Q: The target is a bacterial DUF5615 domain-containing protein: MRFLVDAQLPPALARWLDVQGHEAKHVVDLDMAAASDASIWSRASEERAVIVTKDEDFAVWRTAVDGPVPVIVWLRFGNTRRSELLRRFEVLLPQIMSAMDAGETLIEIE

The starting antibody Fv, numbered sequentially along each chain, is: VH: EVQLVESGGGLVQPGGSLRLSCAASGFTLSKYAMTWVRQAPGKGLEWVSVIGLGDKTYYADSVKGRFTISRHNSKNTLFLQMNSLRAEDTAVYYCARLKSLFELDVWGQGTTVTVSS VL: DIQMTQSPSSLSASVGDRVTITCRASQSIDDFLNWYQQKPGKAPKLLIFAADNLQTGAPSRFSGSGSGTDFTLTISSLQPEDFATYYCQQFHQAPTLTFGQGTKLEIK

Structure prediction before any mutation:
């Protein structure tokens, strides 16, 4: 899978996904740390990358866009320690992968 | 019991080559990211290399282009091929298992590499 | 690159003392810090992960704290078997891992 990890999430999440055999980049790796959400959306659409984000805006924009949209993994953990976020993502990754394999294009994690 | 055992260290002249082995038992090596860490005599720990799932490899700048990390899954064994060895490569070399918070939870006993002219 | 500086470089303490070792990162690393214990002639051993999580099998007298740039390893009541060198390790720049220079703890 190809992943694009949003600025609100730690770069280590992208590094972990990459070490697990996926293709993952954090927006800082692309010189996009200050990029708008629209720029991140466009980049993910071009590369057919899954957006991993805490930002509700990406989920909302899916309903307003005509044409193909990137898959969104929306993390709704609230205010969570950065290392706990990584641990939770690791635990849930098999379920996230299964949902994407089943054709889901918005995966909401609470 | 989960174990890592390094071997293949020795004395080598500058410019020489050496291949280190790390045999894993008690777990399936191919299911984990694996790492090499070295320690020069009287000095601290220095990360050398990581091999991830799908055999993605990562190297410290000090060894990039000279060292190659690899593994043989049917032998449950990790390798470090070291070429163009320099005096500053003299160290005890440890293999270790990498977990999801990039903690090194299992270490081997180390194997000593001495590069001497 | 992120630099990790440990303080003190060495210290001596008596059995039963409370010992504090610090690790400072040159920039914020969130809580992405692990601690290791290394006894002379032995491999390092994981002690604390993600700043404050005690590794299974590590003695409960060890604890970690901190986030951002300043981190602390504490031994609540020093035992004779605790003389060792202690290393912190950041993973904010993973897969690049950076260790502190080490703190040598000697028993008086």
């Amino acid at each position: 899978m190809r992943f694009l990890v949003d600025a609100q999430l730690p770069p280590a999440l992208a590094r972990w996904l990459d070490v697990q055999g996926h293709e993952a980049k954090h927006v800082v790796d692309l010189d996009m740390a200050a990029a708008s959400d629209a720029s991140i959306w466009s980049r993910a659409s071009e590369e057919r990358a899954v957006i991993v984000t805490k930002d509700e805006d990406f989920a909302v924009w899916r309903t307003a866009v005509d044409g193909p949209v990137p898959v969104i993994v929306w993390l709704r953990f609230g205010n969570t320690r950065r290392s706990e976020l990584l641990r939770r993502f690791e635990v849930l990754l098999p379920q996230i992968m299964s949902a994407m394999d089943a054709g889901e294009t918005l995966i909401e994690i609470e | 019991e989960v174990q890592l055992v390094e071997s293949g260290g020795g004395l080598v002249q500058p410019g020489g080559s050496l291949r280190l082995s790390c045999a894993a038992s008690g777990f399936t090596l191919s299911k984990y990211a694996m790492t090499w860490v070295r320690q020069a005599p009287g000095k601290g720990l220095e990360w050398v290399s990581v091999i991830g799932l799908g055999d993605k490899t990562y190297y410290a700048d000090s060894v990039k282009g000279r060292f190659t990390i690899s593994r043989h899954n049917s032998k449950n064994t990790l390798f470090l091929q070291m070429n163009s060895l320099r005096a500053e490569d003299t160290a005890v070399y440890y293999c270790a298992r990498l977990k999801s918070l990039f903690e090194l939870d299992v270490w081997g006993q180390g194997t000593t590499v001495t590069v001497s002219s | 690159d992120i630099q990790m500086t440990q303080s003190p470089s060495s210290l001596s303490a008596s059995v039963g003392d409370r010992v504090t070792i610090t690790c400072r990162a040159s920039q914020s690393i969130d809580d992405f810090l692990n601690w290791y214990q290394q006894k002379p002639g032995k491999a390092p051993k994981l002690l604390i992960f993600a700043a404050d999580n005690l590794q299974t099998g590590a003695p409960s007298r060890f604890s970690g704290s901190g986030s951002g740039t300043d981190f602390t390893l504490t031994i609540s009541s020093l035992q004779p078997e605790d003389f060792a060198t202690y290393y912190c390790q950041q993973f904010h720049q993973a897969p690049t891992l950076t260790f502190g220079q080490g703190t040598k703890l000697e028993i008086k």

A: Every structure and binding outcome here comes from computation rather than experiment.

Q: What does changing VH serine 100 to leucine do?

A: It is predicted to be neutral, so the starting design remains the running best. Serine touches target Trp16 and hydrogen-bonds to Glu90. Leucine gives up that bond but also reaches target Leu86 and Arg87, perhaps an even trade.

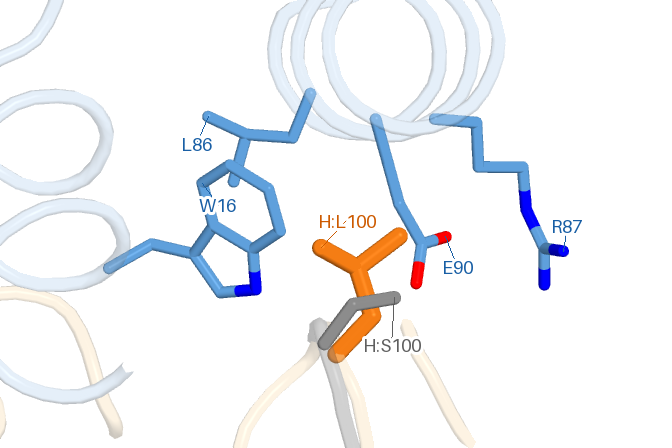
VH serine 100 (gray) to leucine (orange), with target Trp16, Leu86, Arg87 and Glu90 in blue. Dashes in these pictures mark polar contacts in a single prediction; only those that persist from model to model count as bonds in the text.

Q: And VL aspartate 31 to glutamate?

A: This is expected to reduce affinity, so aspartate stays. Both acids pair with target Arg81 and hydrogen-bond to Ser83, and glutamate adds a bond to the Arg82 backbone. The contacts do not explain the decline.

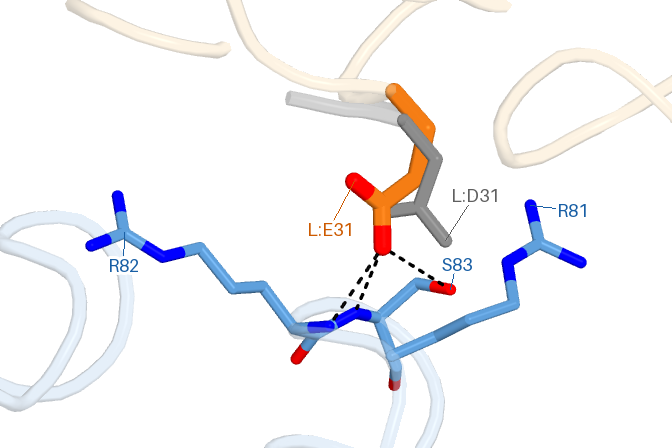
VL aspartate 31 to glutamate, with target Arg81, Arg82 and Ser83.

Q: How about VH serine 100 to aspartate?

A: The prediction is neutral, and the mutant is set aside. The hydrogen bond to target Glu90 gives way to a meeting of like charges, possibly offset by a new backbone bond between VH Leu53 and target Gly21.

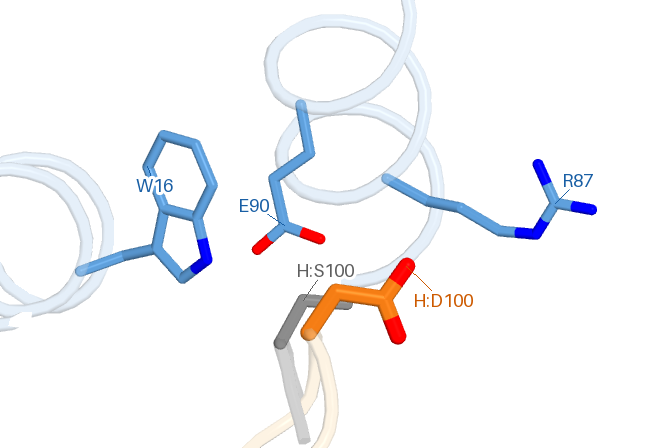
VH serine 100 to aspartate, with target Trp16, Arg87 and Glu90.

Q: And VH serine 100 to valine?

A: Valine is predicted to be beneficial and joins the running best. It trades serine's hydrogen bond for added contact with target Leu86 and Arg87, while VH Leu101 also reaches that arginine. Leucine at VH position 100 touches the same residues without benefit, so valine's compact shape may matter.

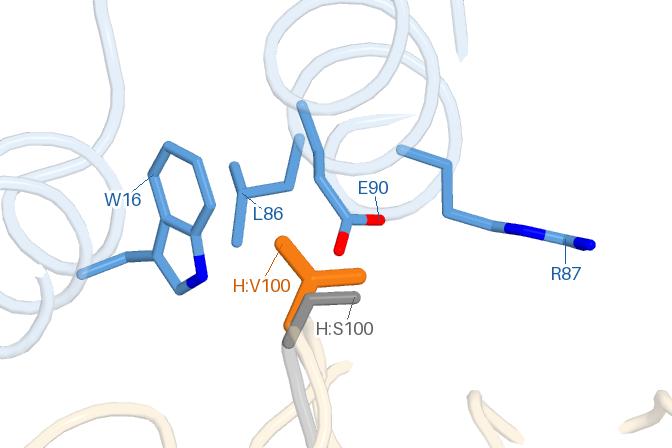
VH serine 100 to valine, with target Trp16, Leu86, Arg87 and Glu90.

Q: What about VH leucine 101 to isoleucine?

A: It is expected to reduce affinity sharply and is dropped. Leucine lies against target Ser83, Leu86 and Arg87, whereas isoleucine retains only Leu86. Branching nearer the backbone seems to fit poorly here.

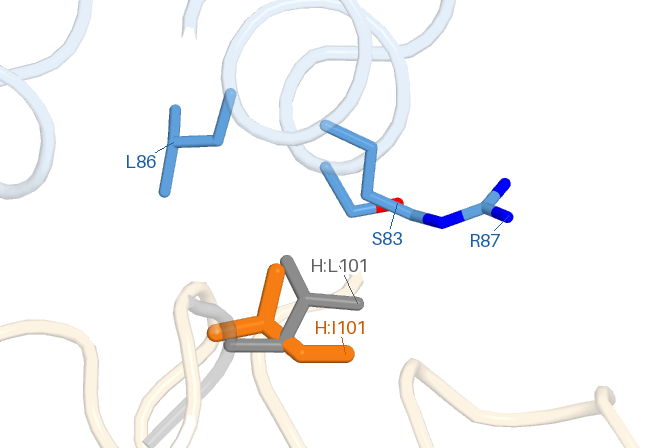
VH leucine 101 to isoleucine, with target Ser83, Leu86 and Arg87.

Q: Suppose VL aspartate 30 to glutamate comes with VL phenylalanine 32 to tyrosine?

A: The pair is predicted to be strongly deleterious, and neither is kept. Glutamate preserves the salt bridge to target Arg82. Phenylalanine spans target Pro10, Ala12, Arg82, Ser83 and Leu86, but tyrosine meets only Ala12. Its hydroxyl may be unwelcome on this largely nonpolar patch, though neither substitution is isolated.

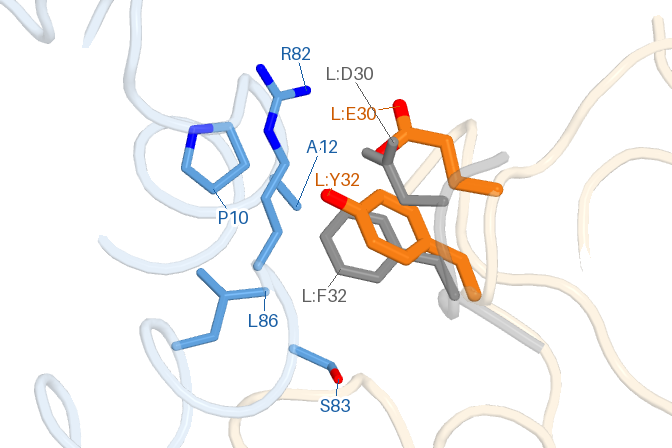
VL aspartate 30 to glutamate and phenylalanine 32 to tyrosine, with target Pro10, Ala12, Arg82, Ser83 and Leu86.

Q: How does VH leucine 101 to glutamate fare?

A: Reduced affinity is expected, so leucine stays. Glutamate forms a salt bridge with target Arg87 but leaves Ser83 and Leu86. The charge pair apparently cannot replace leucine's packing.

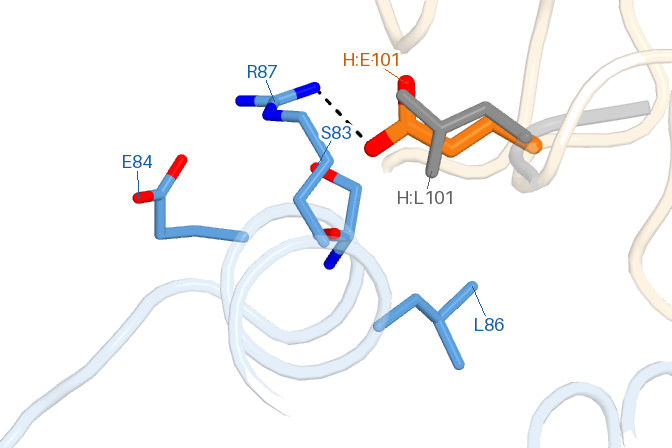
VH leucine 101 to glutamate, with target Ser83, Glu84, Leu86 and Arg87.

Q: What of VH tyrosine 58 to glutamine with VL aspartate 31 to tyrosine?

A: This mutant is predicted to be highly deleterious and is discarded. VH Gln58 loses tyrosine's hold on target Asp18 and Val19. VL Tyr31 rests against target Arg82 but forfeits the polar links to Arg81 and Ser83. Either loss could be responsible.

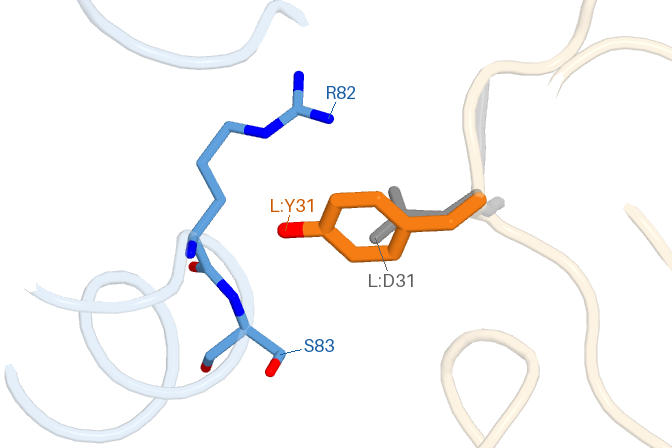
VL aspartate 31 to tyrosine, with target Arg82 and Ser83 and the old binder overlaid on the new pose.

Q: And VL phenylalanine 32 to leucine with VL proline 95 to arginine?

A: Together they are expected to reduce affinity, leaving the running best unchanged. The smaller leucine misses target Pro10 and Ala12. Where proline makes little contact, arginine pairs with target Asp18 but sits near the like-charged Arg15, and VH Tyr58 loses its contacts. The blame cannot be apportioned.

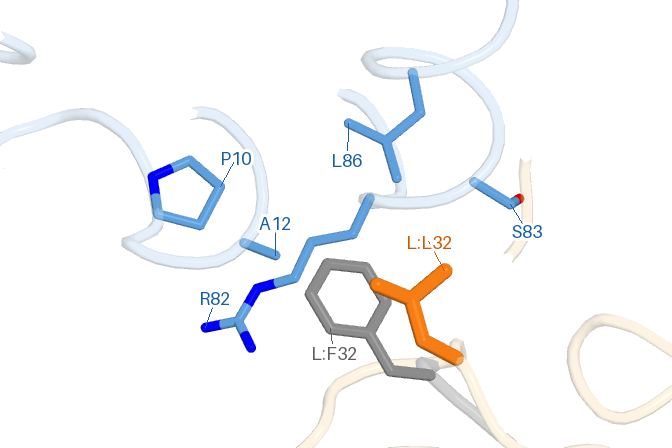
VL phenylalanine 32 to leucine, with target Pro10, Ala12, Arg82, Ser83 and Leu86.

Q: What about VH glycine 52 to serine plus VH leucine 53 to isoleucine?

A: The prediction is strongly deleterious, so both are dropped. Serine makes firmer contact with target Val19, and isoleucine retains leucine's contacts with Val19 and Gln20. However, VH Lys56 loses its bond to the target His22 backbone and VH Tyr58 leaves target Val19, suggesting that the loop is disturbed.

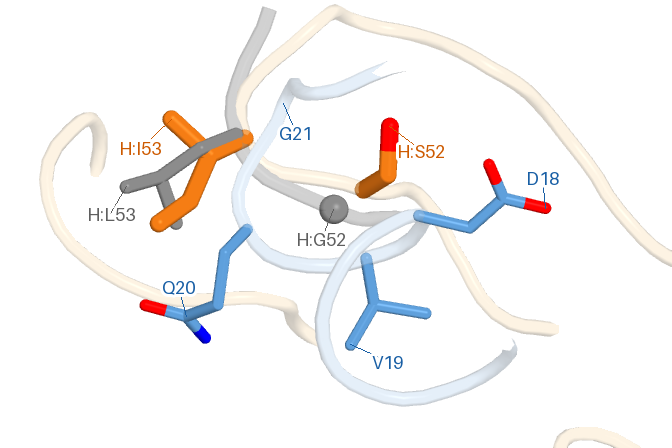
VH glycine 52 to serine and leucine 53 to isoleucine, with target Asp18, Val19, Gln20 and Gly21.

Q: How does VL phenylalanine 49 to aspartate fare?

A: It is expected to enhance affinity and enters the running best. This framework phenylalanine only grazes target Arg87, while aspartate forms a salt bridge with it. The benefit probably comes from adding a charge pair with little packing to lose.

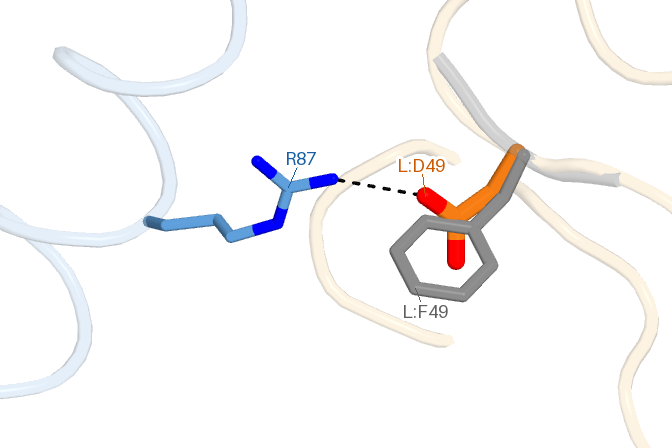
VL phenylalanine 49 to aspartate, with target Arg87.

Q: And VL aspartate 31 to phenylalanine with VL alanine 94 to leucine?

A: The combination is predicted to be beneficial and becomes the running best. VL Phe31 exchanges aspartate's polar bonds for packing across target Pro10, Arg82, Ser83 and Leu86. VL Leu94 settles against target Arg15 and Val19, where alanine only brushes the arginine. Added nonpolar burial may outweigh the lost polar links, including those to the target Asp18 side chain, but neither substitution can take sole credit.

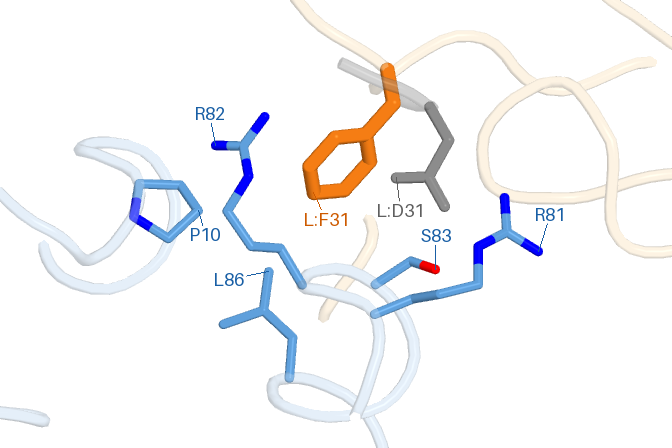
VL aspartate 31 to phenylalanine, with target Pro10, Arg81, Arg82, Ser83 and Leu86.

Q: What follows from VH lysine 99 to isoleucine with VL aspartate 30 to glutamate?

A: A large reduction in affinity is expected, so neither is adopted. Lysine by now has a salt bridge to target Glu90, which isoleucine hardly reaches. That loss is a plausible cause. VL Glu30 still pairs with target Arg82, but it may also contribute.

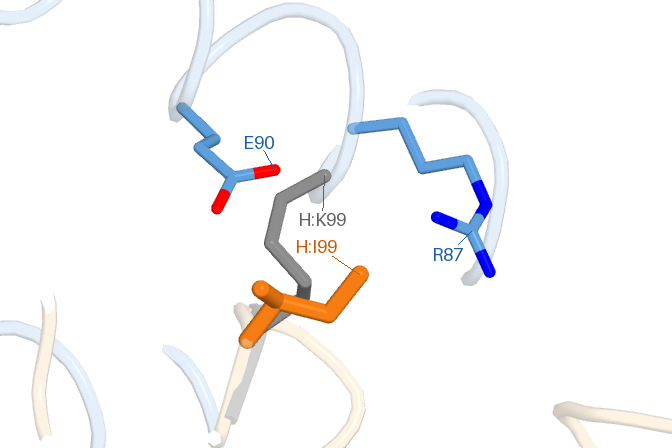
VH lysine 99 to isoleucine, with target Arg87 and Glu90.

Q: How about VH tyrosine 58 to glycine with VL phenylalanine 32 to serine?

A: This is predicted to be deleterious, and the running best stands. The tyrosine covers target Val19, and the phenylalanine covers Pro10, Ala12 and Leu86. Neither small replacement keeps a stable contact, presumably leaving nonpolar surface exposed.

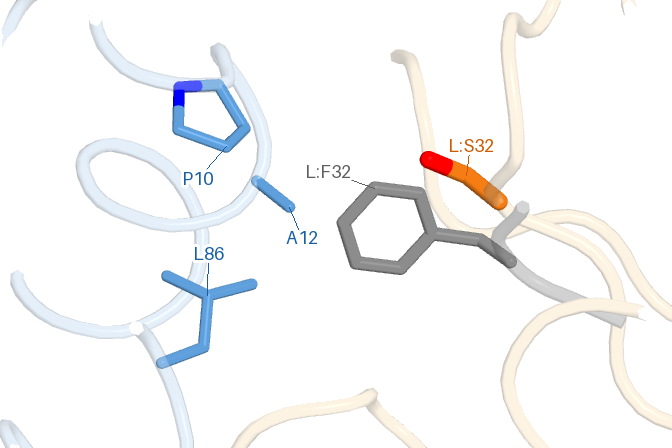
VL phenylalanine 32 to serine, with target Pro10, Ala12 and Leu86.

Q: And returning VH valine 100 to serine?

A: The reversal is expected to reduce affinity greatly, so valine stays. Serine touches only target Glu90, abandoning Trp16 and Leu86, and VH Lys99 loses its salt bridge. Valine may therefore help position its neighbour as well as provide packing.

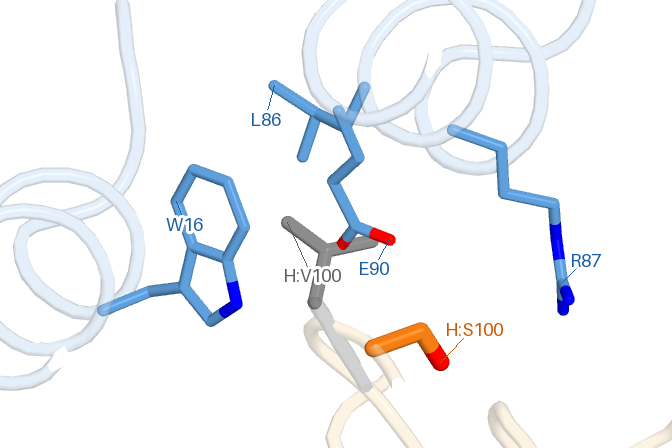
VH valine 100 to serine, with target Trp16, Leu86, Arg87 and Glu90.

Q: What about VH leucine 53 to arginine with VL aspartate 30 to glycine?

A: The mutant is predicted to be strongly deleterious and is not kept. Arginine preserves leucine's backbone bond to target Val19 and its contact with Gln20, while glycine removes the salt bridge to target Arg82. That is the most visible loss, though a cost from VH Arg53 cannot be excluded.

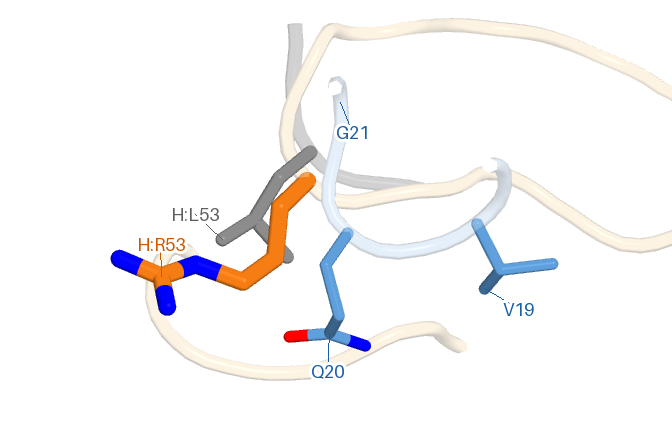
VH leucine 53 to arginine, with target Val19, Gln20 and Gly21.

Q: Which design is best overall?

A: It combines VH serine 100 to valine with VL aspartate 31 to phenylalanine, VL phenylalanine 49 to aspartate and VL alanine 94 to leucine. These are expected to enhance affinity greatly over the start, and the interface is modelled with confidence.

Its sequence is: VH: EVQLVESGGGLVQPGGSLRLSCAASGFTLSKYAMTWVRQAPGKGLEWVSVIGLGDKTYYADSVKGRFTISRHNSKNTLFLQMNSLRAEDTAVYYCARLKVLFELDVWGQGTTVTVSS VL: DIQMTQSPSSLSASVGDRVTITCRASQSIDFFLNWYQQKPGKAPKLLIDAADNLQTGAPSRFSGSGSGTDFTLTISSLQPEDFATYYCQQFHQLPTLTFGQGTKLEIK

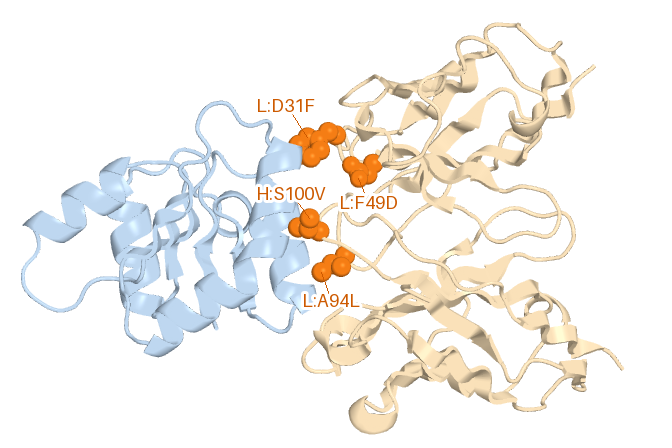
The final complex, with the target pale blue, the binder pale orange and the substituted side chains as orange spheres.

Q: What does this target want from a binder?

A: The predictions favor closely fitted nonpolar side chains: compact VH Val100 against target Trp16 and Leu86, VH Leu101 across target Ser83 to Arg87, and VL Phe32 over target Pro10 and Ala12. VL Phe31 and Leu94 are favored as a pair. VH Tyr58 covers target Val19, and VH Phe102, which is never varied, meets target Arg15 and Trp16.

Around this packing they favor complementary charges, most clearly VL Asp49 opposite target Arg87. The model also pairs VL Asp30 with target Arg82, VL Asp52 with target Arg81, and VH Lys99 with target Glu90.

They disfavor isoleucine or glutamate at VH position 101 and a return to serine at VH position 100. On the less certain evidence of paired substitutions, they also argue against replacing VL Phe32 or VH Tyr58, reshaping VH positions 52 and 53, or removing the charges at VL Asp30 and VH Lys99.